Engineer: What is the most distinctive residue of this site?

Analyst: An arginine on a target helix, beside a strand whose backbone pairs with the binder. The target is NAD/NADP transhydrogenase subunit beta from Vibrio, possibly just one domain. All structures and outcomes here are model predictions, untested by experiment.

Engineer: The target sequence is: MALLFQSQLCMLGDQTFSVEQLANNTLRPSEKNELIPQTRESSVLPAHDRLTHYSEALSECGVEGQVYLLLPKLSDKVELQRITTLLLSVFQQVEPQHLALYPYGSASFLMALSRIQREVKQTKPLWIVALHVADAKGDHDSLVVARCSAQKQGLIFNKIAIDLQLDSSNTAVSHVVKQLGNSCAQELDELMLSTEGNEPVWLDSIQFLSPWVNRDTSYRLIGTTTGSLGASGGVLKAICACLQPKETHDKNYSGIQLDIERGGYAVGATYRWGSE

The starting design, a 68-residue minibinder, is: SIRLDIFFRKDDDVVELEVNVAVDDDDDESREKAFELALEVAQVAPDVFSDGDDDDVEEKLKKVIDEL

The predicted pose of the binder on its target:
């Protein structure tokens, strides 16, 4: 089934941003990026104050029907209560049975993807709402509101690999990357990767992709432009893949997406652009 | 009821379990409690999967729900 992901609203800190410019920037990462805020002011205010304007922006999007909520991985009960209260106020008109929750941070999108594939229909797009709450100095909150629809042409995800290994020996990334490599059937045009703090684990794992990577393979690092994206990152990667130039799509462009949440969660997918 | 998808591993396979958190009454307080419970269940579920025999994961999740 071919999927199309389209943004409805994208915010980083207190500003909206153009996903088209973000997609272009990930293809040409050496240029200065002026689409993203120069200052990281989202951590100055308490989380409650920062999230209030996100709830207002979200309430204006007209979210309806089937909704996939991609949320931060939370250990703080006070922050959990604040997020719960905020989201309830926005979704009062959405039936609870139409809400699906994925509070797994950076891993959320790919964990939800198998259900999204089963539930999406050609005439009834579904909604994806992804929220990241900044958890370090210099980080930004982010909100991404997107729609997913089944299309004649689009992204086809062939393999989804999930490893939720907790506080033990961190082999989750290697396990996921090995499964992705074993599922490849052609050389990869792109690797849509995470850059946040896990480079040693990634370096140990890249060997499993070596049969499929060549000198023309693009390494796209969305996080270097935006900083940490948390739960918002996975869906933004999918939107960026949908915004590839037509020439790329005409060649049945193929890639992998890798999303890593600290604490041992690793998820990945192989994809191609195609017709079904 | 609020849907929650729980993923766990069993013998190198990934199994998806759907959990529905229901409300007894259709009021704002009951909806808020269901939402909070669903978020708490989702956060502890990976610990439940990593600690034990995968055959009784659903029973372990019910115990966690009862404790919350």
């Amino acid at each position: 089934m071919a999927l199309l992901f389209q943004s409805q609203l994208c915010m980083l800190g207190d500003q909206t941003f153009s996903v088209e410019q973000l997609a272009n920037n990930t293809l040409r990462p050496s240029e200065k990026n002026e689409l993203i805020p120069q200052t990281r002011e989202s951590s100055v205010l308490p989380a409650h104050d920062r999230l209030t304007h996100y709830s207002e922006a979200l309430s204006e999007c007209g979210v309806e029907g089937q909704v996939y909520l991609l949320l931060p991985k939370l250990s703080d009960k006070v922050e959990l209560q604040r997020i719960t209260t905020l989201l309830l106020s926005v979704f009062q008109q959405v039936e609870p049975q139409h809400l699906a929750l994925y509070p797994y941070g950076s891993a959320s999108f790919l964990m939800a993807l198998s259900r999204i594939q089963r539930e999406v229909k050609q005439t009834k797009p579904l909604w994806i709402v992804a929220l990241h709450v900044a958890d370090a100095k210099g980080d930004h909150d982010s909100l991404v509101v997107a729609r997913c629809s089944a299309q004649k042409q689009g992204l086809i995800f062939n393999k989804i690999a999930i490893d939720l290994q907790l506080d033990s020996s961190n082999t989750a990334v290697s396990h996921v990357v090995k499964q992705l490599g074993n599922s490849c059937a052609q050389e990869l045009d792109e690797l849509m990767l995470s850059t946040e703090g896990n480079e040693p684990v990634w370096l140990d794992s890249i060997q499993f992709l070596s049969p499929w990577v060549n000198r023309d393979t693009s390494y796209r690092l969305i996080g270097t432009t935006t900083g940490s994206l948390g739960a918002s990152g996975g869906v933004l990667k999918a939107i960026c893949a949908c915004l590839q130039p037509k020439e790329t799509h005409d060649k049945n462009y193929s890639g992998i997406q890798l999303d890593i949440e600290r604490g041992g969660y690793a998820v990945g997918a192989t994809y191609r652009w195609g017709s079904e | 009821s609020i849907r929650l998808d729980i993923f766990f591993r069993k013998d190198d396979d990934v199994v998806e379990l759907e959990v529905n958190v229901a409300v007894d009454d259709d009021d704002d307080e009951s909806r808020e409690k269901a939402f909070e419970l669903a978020l708490e269940v989702a956060q502890v579920a990976p610990d439940v999967f990593s600690d034990g025999d995968d055959d009784d994961v659903e029973e372990k999740l019910k115990k966690v729900i009862d404790e919350l």

How do they meet?

Analyst: The binder's first strand pairs with target L99 and L101, while binder D5, E16 and E18 form salt bridges with that arginine, R115. The binder's first helix lays F35 and L39 on a largely hydrophobic surface that includes target L80 and L87.

Engineer: How does L4->R, in the binder's first strand, alter the interaction?

Analyst: The predicted interaction is diminished. L4 packs against target L101, whereas arginine finds no steady partner. The pose shifts, and binder S1 loses its backbone hydrogen bond to target Q97. A charge probably suits this nonpolar spot poorly, so L4 stays.

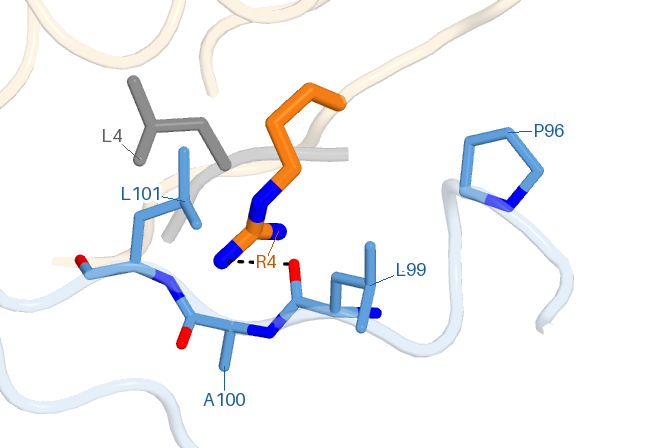
L4->R near target P96, L99, A100 and L101, with the old binder laid onto the new pose, the old side chain gray, the new one orange and target residues blue. Each close-up shows one of several predicted models, with close polar atoms joined by dashes; a bond that most other predictions lack is treated as absent in the text.

Engineer: Is I6->L, along the same strand, a stronger or weaker binder than the best design so far?

Analyst: A stronger one, by prediction, and it is carried forward. Either side chain only grazes target Y104, but neighboring F7 gains packing on target Y104 and Y265 and a backbone hydrogen bond to Y265. Leucine may let the strand settle better, outweighing lost contacts with target D163 and L166.

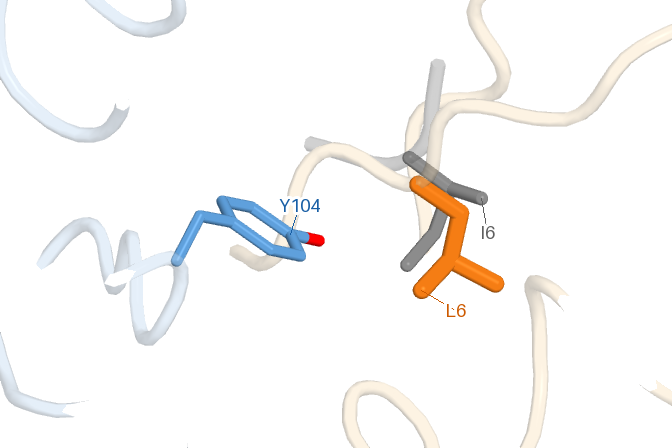
I6->L beside target Y104.

Engineer: Can I order S50->W, in the first helix, without worrying about losing binding?

Analyst: Yes, predicted binding holds steady. Serine hardly reaches target L164, while tryptophan rests on D163, L164 and Y265. However, binder E36 loses contact with target L80, and binder E40 loses its salt bridge to K77. These changes may cancel, and S50 stays.

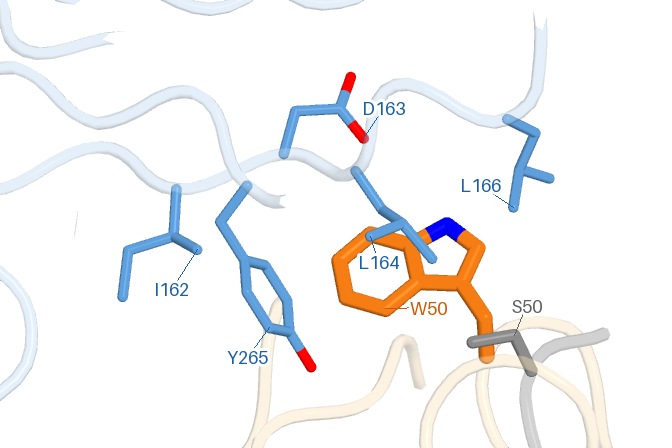
S50->W with target I162, D163, L164, L166 and Y265.

Engineer: With E32->L, also in that helix, does the binder become less sticky?

Analyst: No, it is modelled as about equally sticky. Glutamate hydrogen-bonds to target T85 and packs on L88; leucine trades these for packing on T84. The hydrogen bond therefore looks dispensable, but the replacement offers no advantage and is not kept.

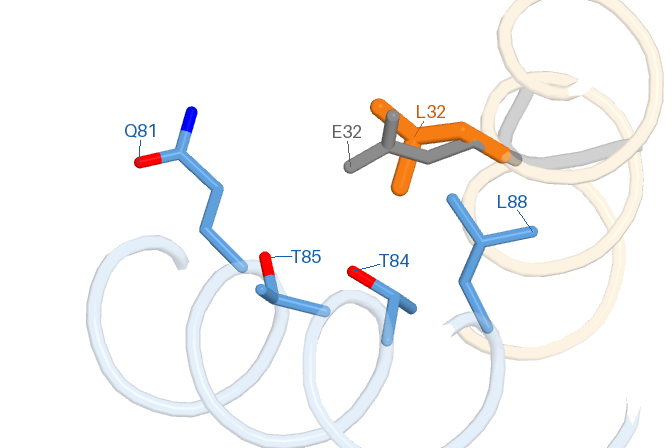
E32->L with target Q81, T84, T85 and L88.

Engineer: Does the variant combining I2->V, R31->F and L39->E retain, exceed or fall short of the best design so far?

Analyst: It falls far short in predicted binding, and the pose shifts. In the strand, V2 keeps isoleucine's contacts with target P96 and L101 and adds L99. In the helix, R31 hydrogen-bonds to the backbone of target F91 and V94, which phenylalanine's ring cannot do, and F31 has no lasting contact. L39 gives up packing on target L80, L101 and P103 for glutamate's salt bridge to K77. The helix replacements are plausible causes, but none of the three is isolated. All are dropped.

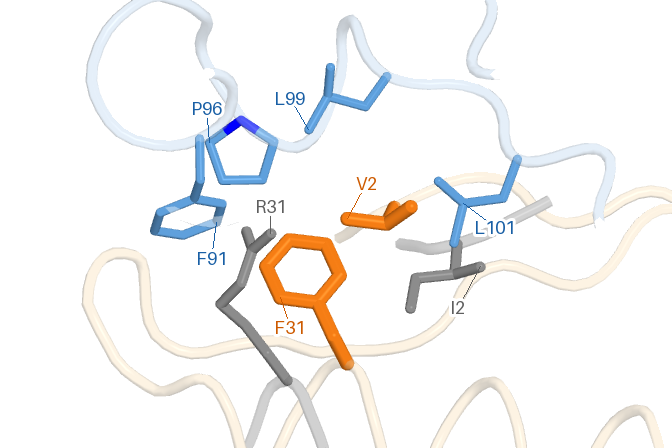
R31->F and I2->V near target F91, P96, L99 and L101, with the old binder laid onto the new pose.

Engineer: What happens to binding with D5->L, in the first strand?

Analyst: It is predicted to deteriorate, so D5 stays. Aspartate hydrogen-bonds to target Y102 and forms a salt bridge with R115. Leucine instead packs against those residues and A100, and adds a backbone hydrogen bond to L101. Elsewhere, binder L4 loses contact with target L101, and F35 with L69. Leucine's packing apparently fails to repay the losses.

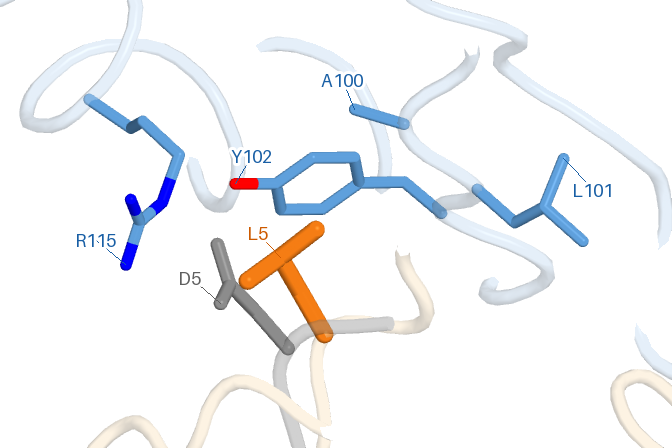
D5->L with target A100, L101, Y102 and R115.

Engineer: How does E18->D, in the second strand, alter the interaction?

Analyst: It leaves the computed interaction essentially unaltered. The shorter acid stops packing on target R115 but keeps that salt bridge and adds one to R118. Either acid seems to suit this basic patch, and E18 remains.

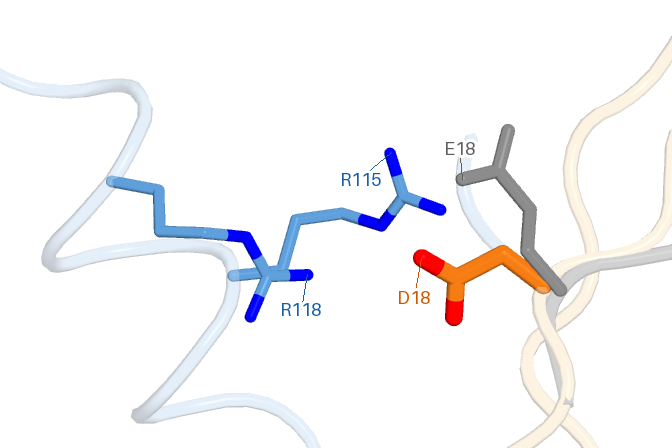
E18->D with target R115 and R118.

Engineer: Is L6->T stronger or weaker than the best design so far?

Analyst: Weaker, the predictions say, so L6 stays. Threonine only brushes target Y104 and Y265, and binder F7 loses the packing on Y104 that arrived with leucine. Threonine and the original isoleucine both branch close to the backbone, which might hinder the placement of F7.

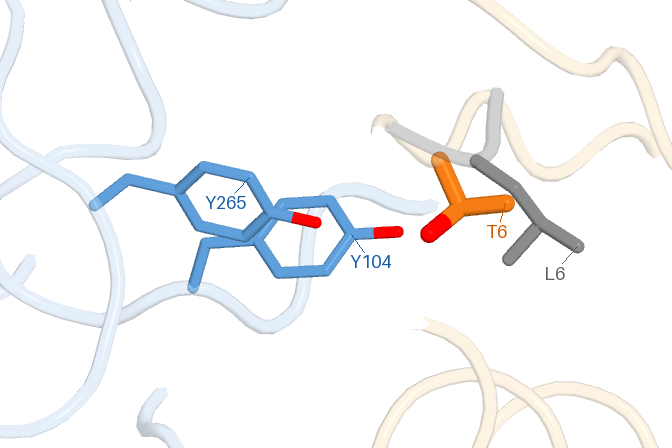
L6->T with target Y104 and Y265.

Engineer: Can I order E32->R without worrying about losing binding?

Analyst: Yes, binding is expected to improve, and this becomes the best design so far. Arginine keeps the packing on target L88 without glutamate's hydrogen bond to T85. Next door, binder R31 gains a hydrogen bond to the backbone of target Q92, though F35 loses contact with L69. The benefit may be indirect. Removing the negative charge seems insufficient, since leucine does that too.

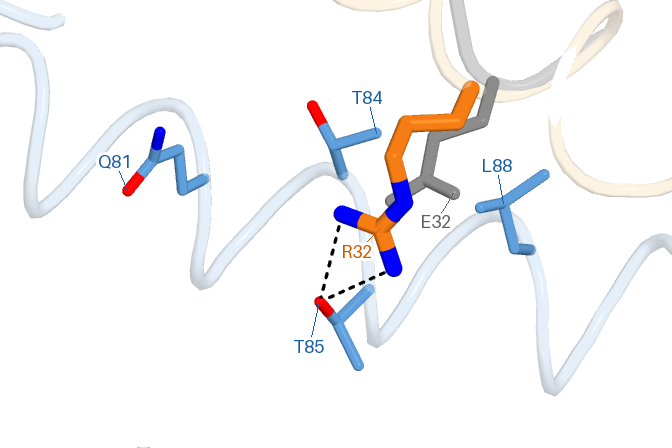
E32->R with target Q81, T84, T85 and L88.

Engineer: Does D28->A, early in the first helix, make the binder less sticky?

Analyst: Yes, far less sticky in the model, so it is discarded. Aspartate only skims target L88 and Q92, and alanine makes no steady contact. Yet the pose shifts, separating binder S1 from target Q97, and I2 from P96 and L101. The faint contacts at position 28 do not explain so large a drop; a polar residue may help shape the start of the helix.

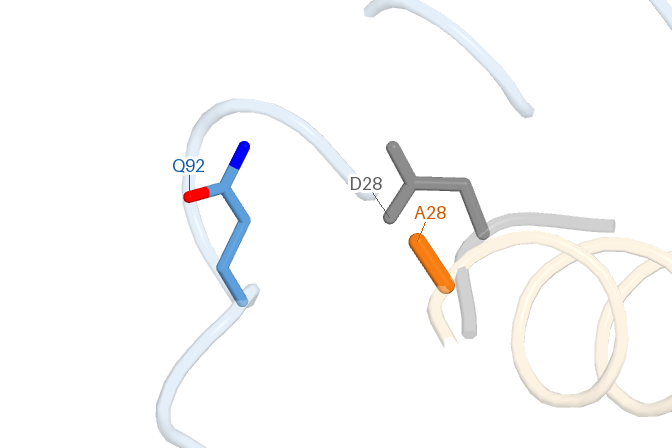
D28->A near target Q92.

Engineer: Does F35->R, mid-helix, retain, exceed or fall short of the best design so far?

Analyst: Its predicted binding falls far short. Phenylalanine nestles among target T84, L87, L88 and L99, whereas with arginine no reliable bound arrangement emerges. Burying a charge in that mostly hydrophobic pocket is probably too costly. F35 stays.

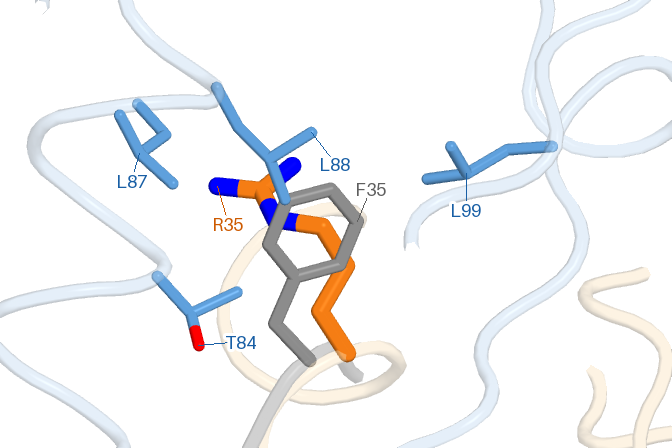
F35->R with target T84, L87, L88 and L99.

Engineer: What happens to binding with D5->F, D28->Q and Q43->D together?

Analyst: It is predicted to improve, and all three are carried forward. F5 gives up aspartate's hydrogen bond to target Y102 and salt bridge to R115, but packs on both and on A100, and adds a backbone hydrogen bond to L101. Leucine makes the same contacts with a poorer outcome, so an aromatic ring may fit better, or the other replacements may compensate. Q28 remains polar and only lightly touches target L88 and Q92. Farther along the helix, D43 trades glutamine's hydrogen bond to the backbone of target L74 for packing on L74 and a salt bridge with K73. No single replacement can take the credit.

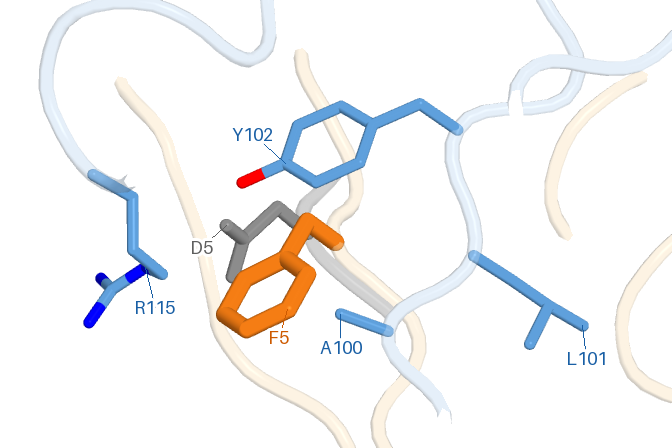
D5->F with target A100, L101, Y102 and R115.

Engineer: How does D43->M alter the interaction?

Analyst: The modelled interaction is about the same, and D43 stays. Methionine loses the salt bridge to target K73 but lies against L74, S75 and D76, while binder L39 gains contact with L74. This suggests that packing can stand in for the charge pair.

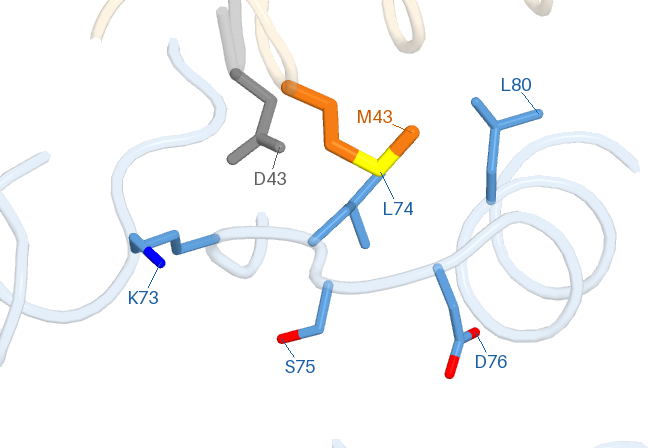
D43->M with target K73, L74, S75, D76 and L80.

Engineer: Is S1->G, at the binder's amino terminus, stronger or weaker?

Analyst: Neither; it is predicted to bind equivalently. Both residues hydrogen-bond to target Q97 backbone to backbone, so the side chain probably matters little. S1 stays.

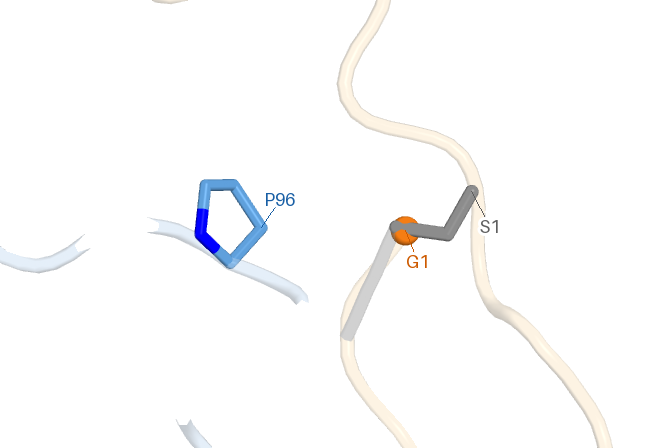
S1->G near target P96.

Engineer: Which design is best overall?

Analyst: The one carrying D5->F, I6->L, D28->Q, E32->R and Q43->D. Its predicted binding is far better than the starting design's, with a confidently modelled interface. Its sequence is: SIRLFLFFRKDDDVVELEVNVAVDDDDQESRRKAFELALEVADVAPDVFSDGDDDDVEEKLKKVIDEL

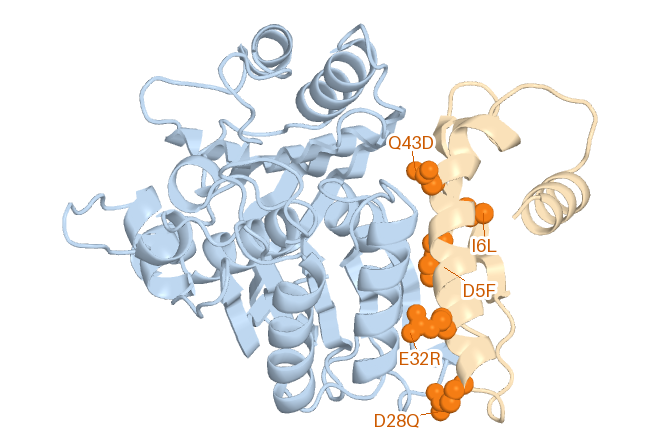
The final complex, with the target pale blue, the binder pale orange and side chains that differ from the start as orange spheres.

Engineer: What does this target want from a binder?

Analyst: The predictions favor a strand paired with target L99 and L101, with hydrophobic binder residues at 2 and 4, and leucine at 6 beside an F7 that packs on target Y104 and Y265. Binder acids such as E16 complement target R115 and R118. On the helix, they favor F35 in the hydrophobic pocket and arginine at 32. R31 hydrogen-bonding to the target backbone and L39 on target L80 look worth preserving, though neither is varied alone. F5, Q28 and D43 are supported as a set, while positions 1, 18, 43 and 50 tolerate the alternatives tried. The predictions argue against arginine at 4 or 35, leucine alone at 5, threonine at 6 and alanine at 28.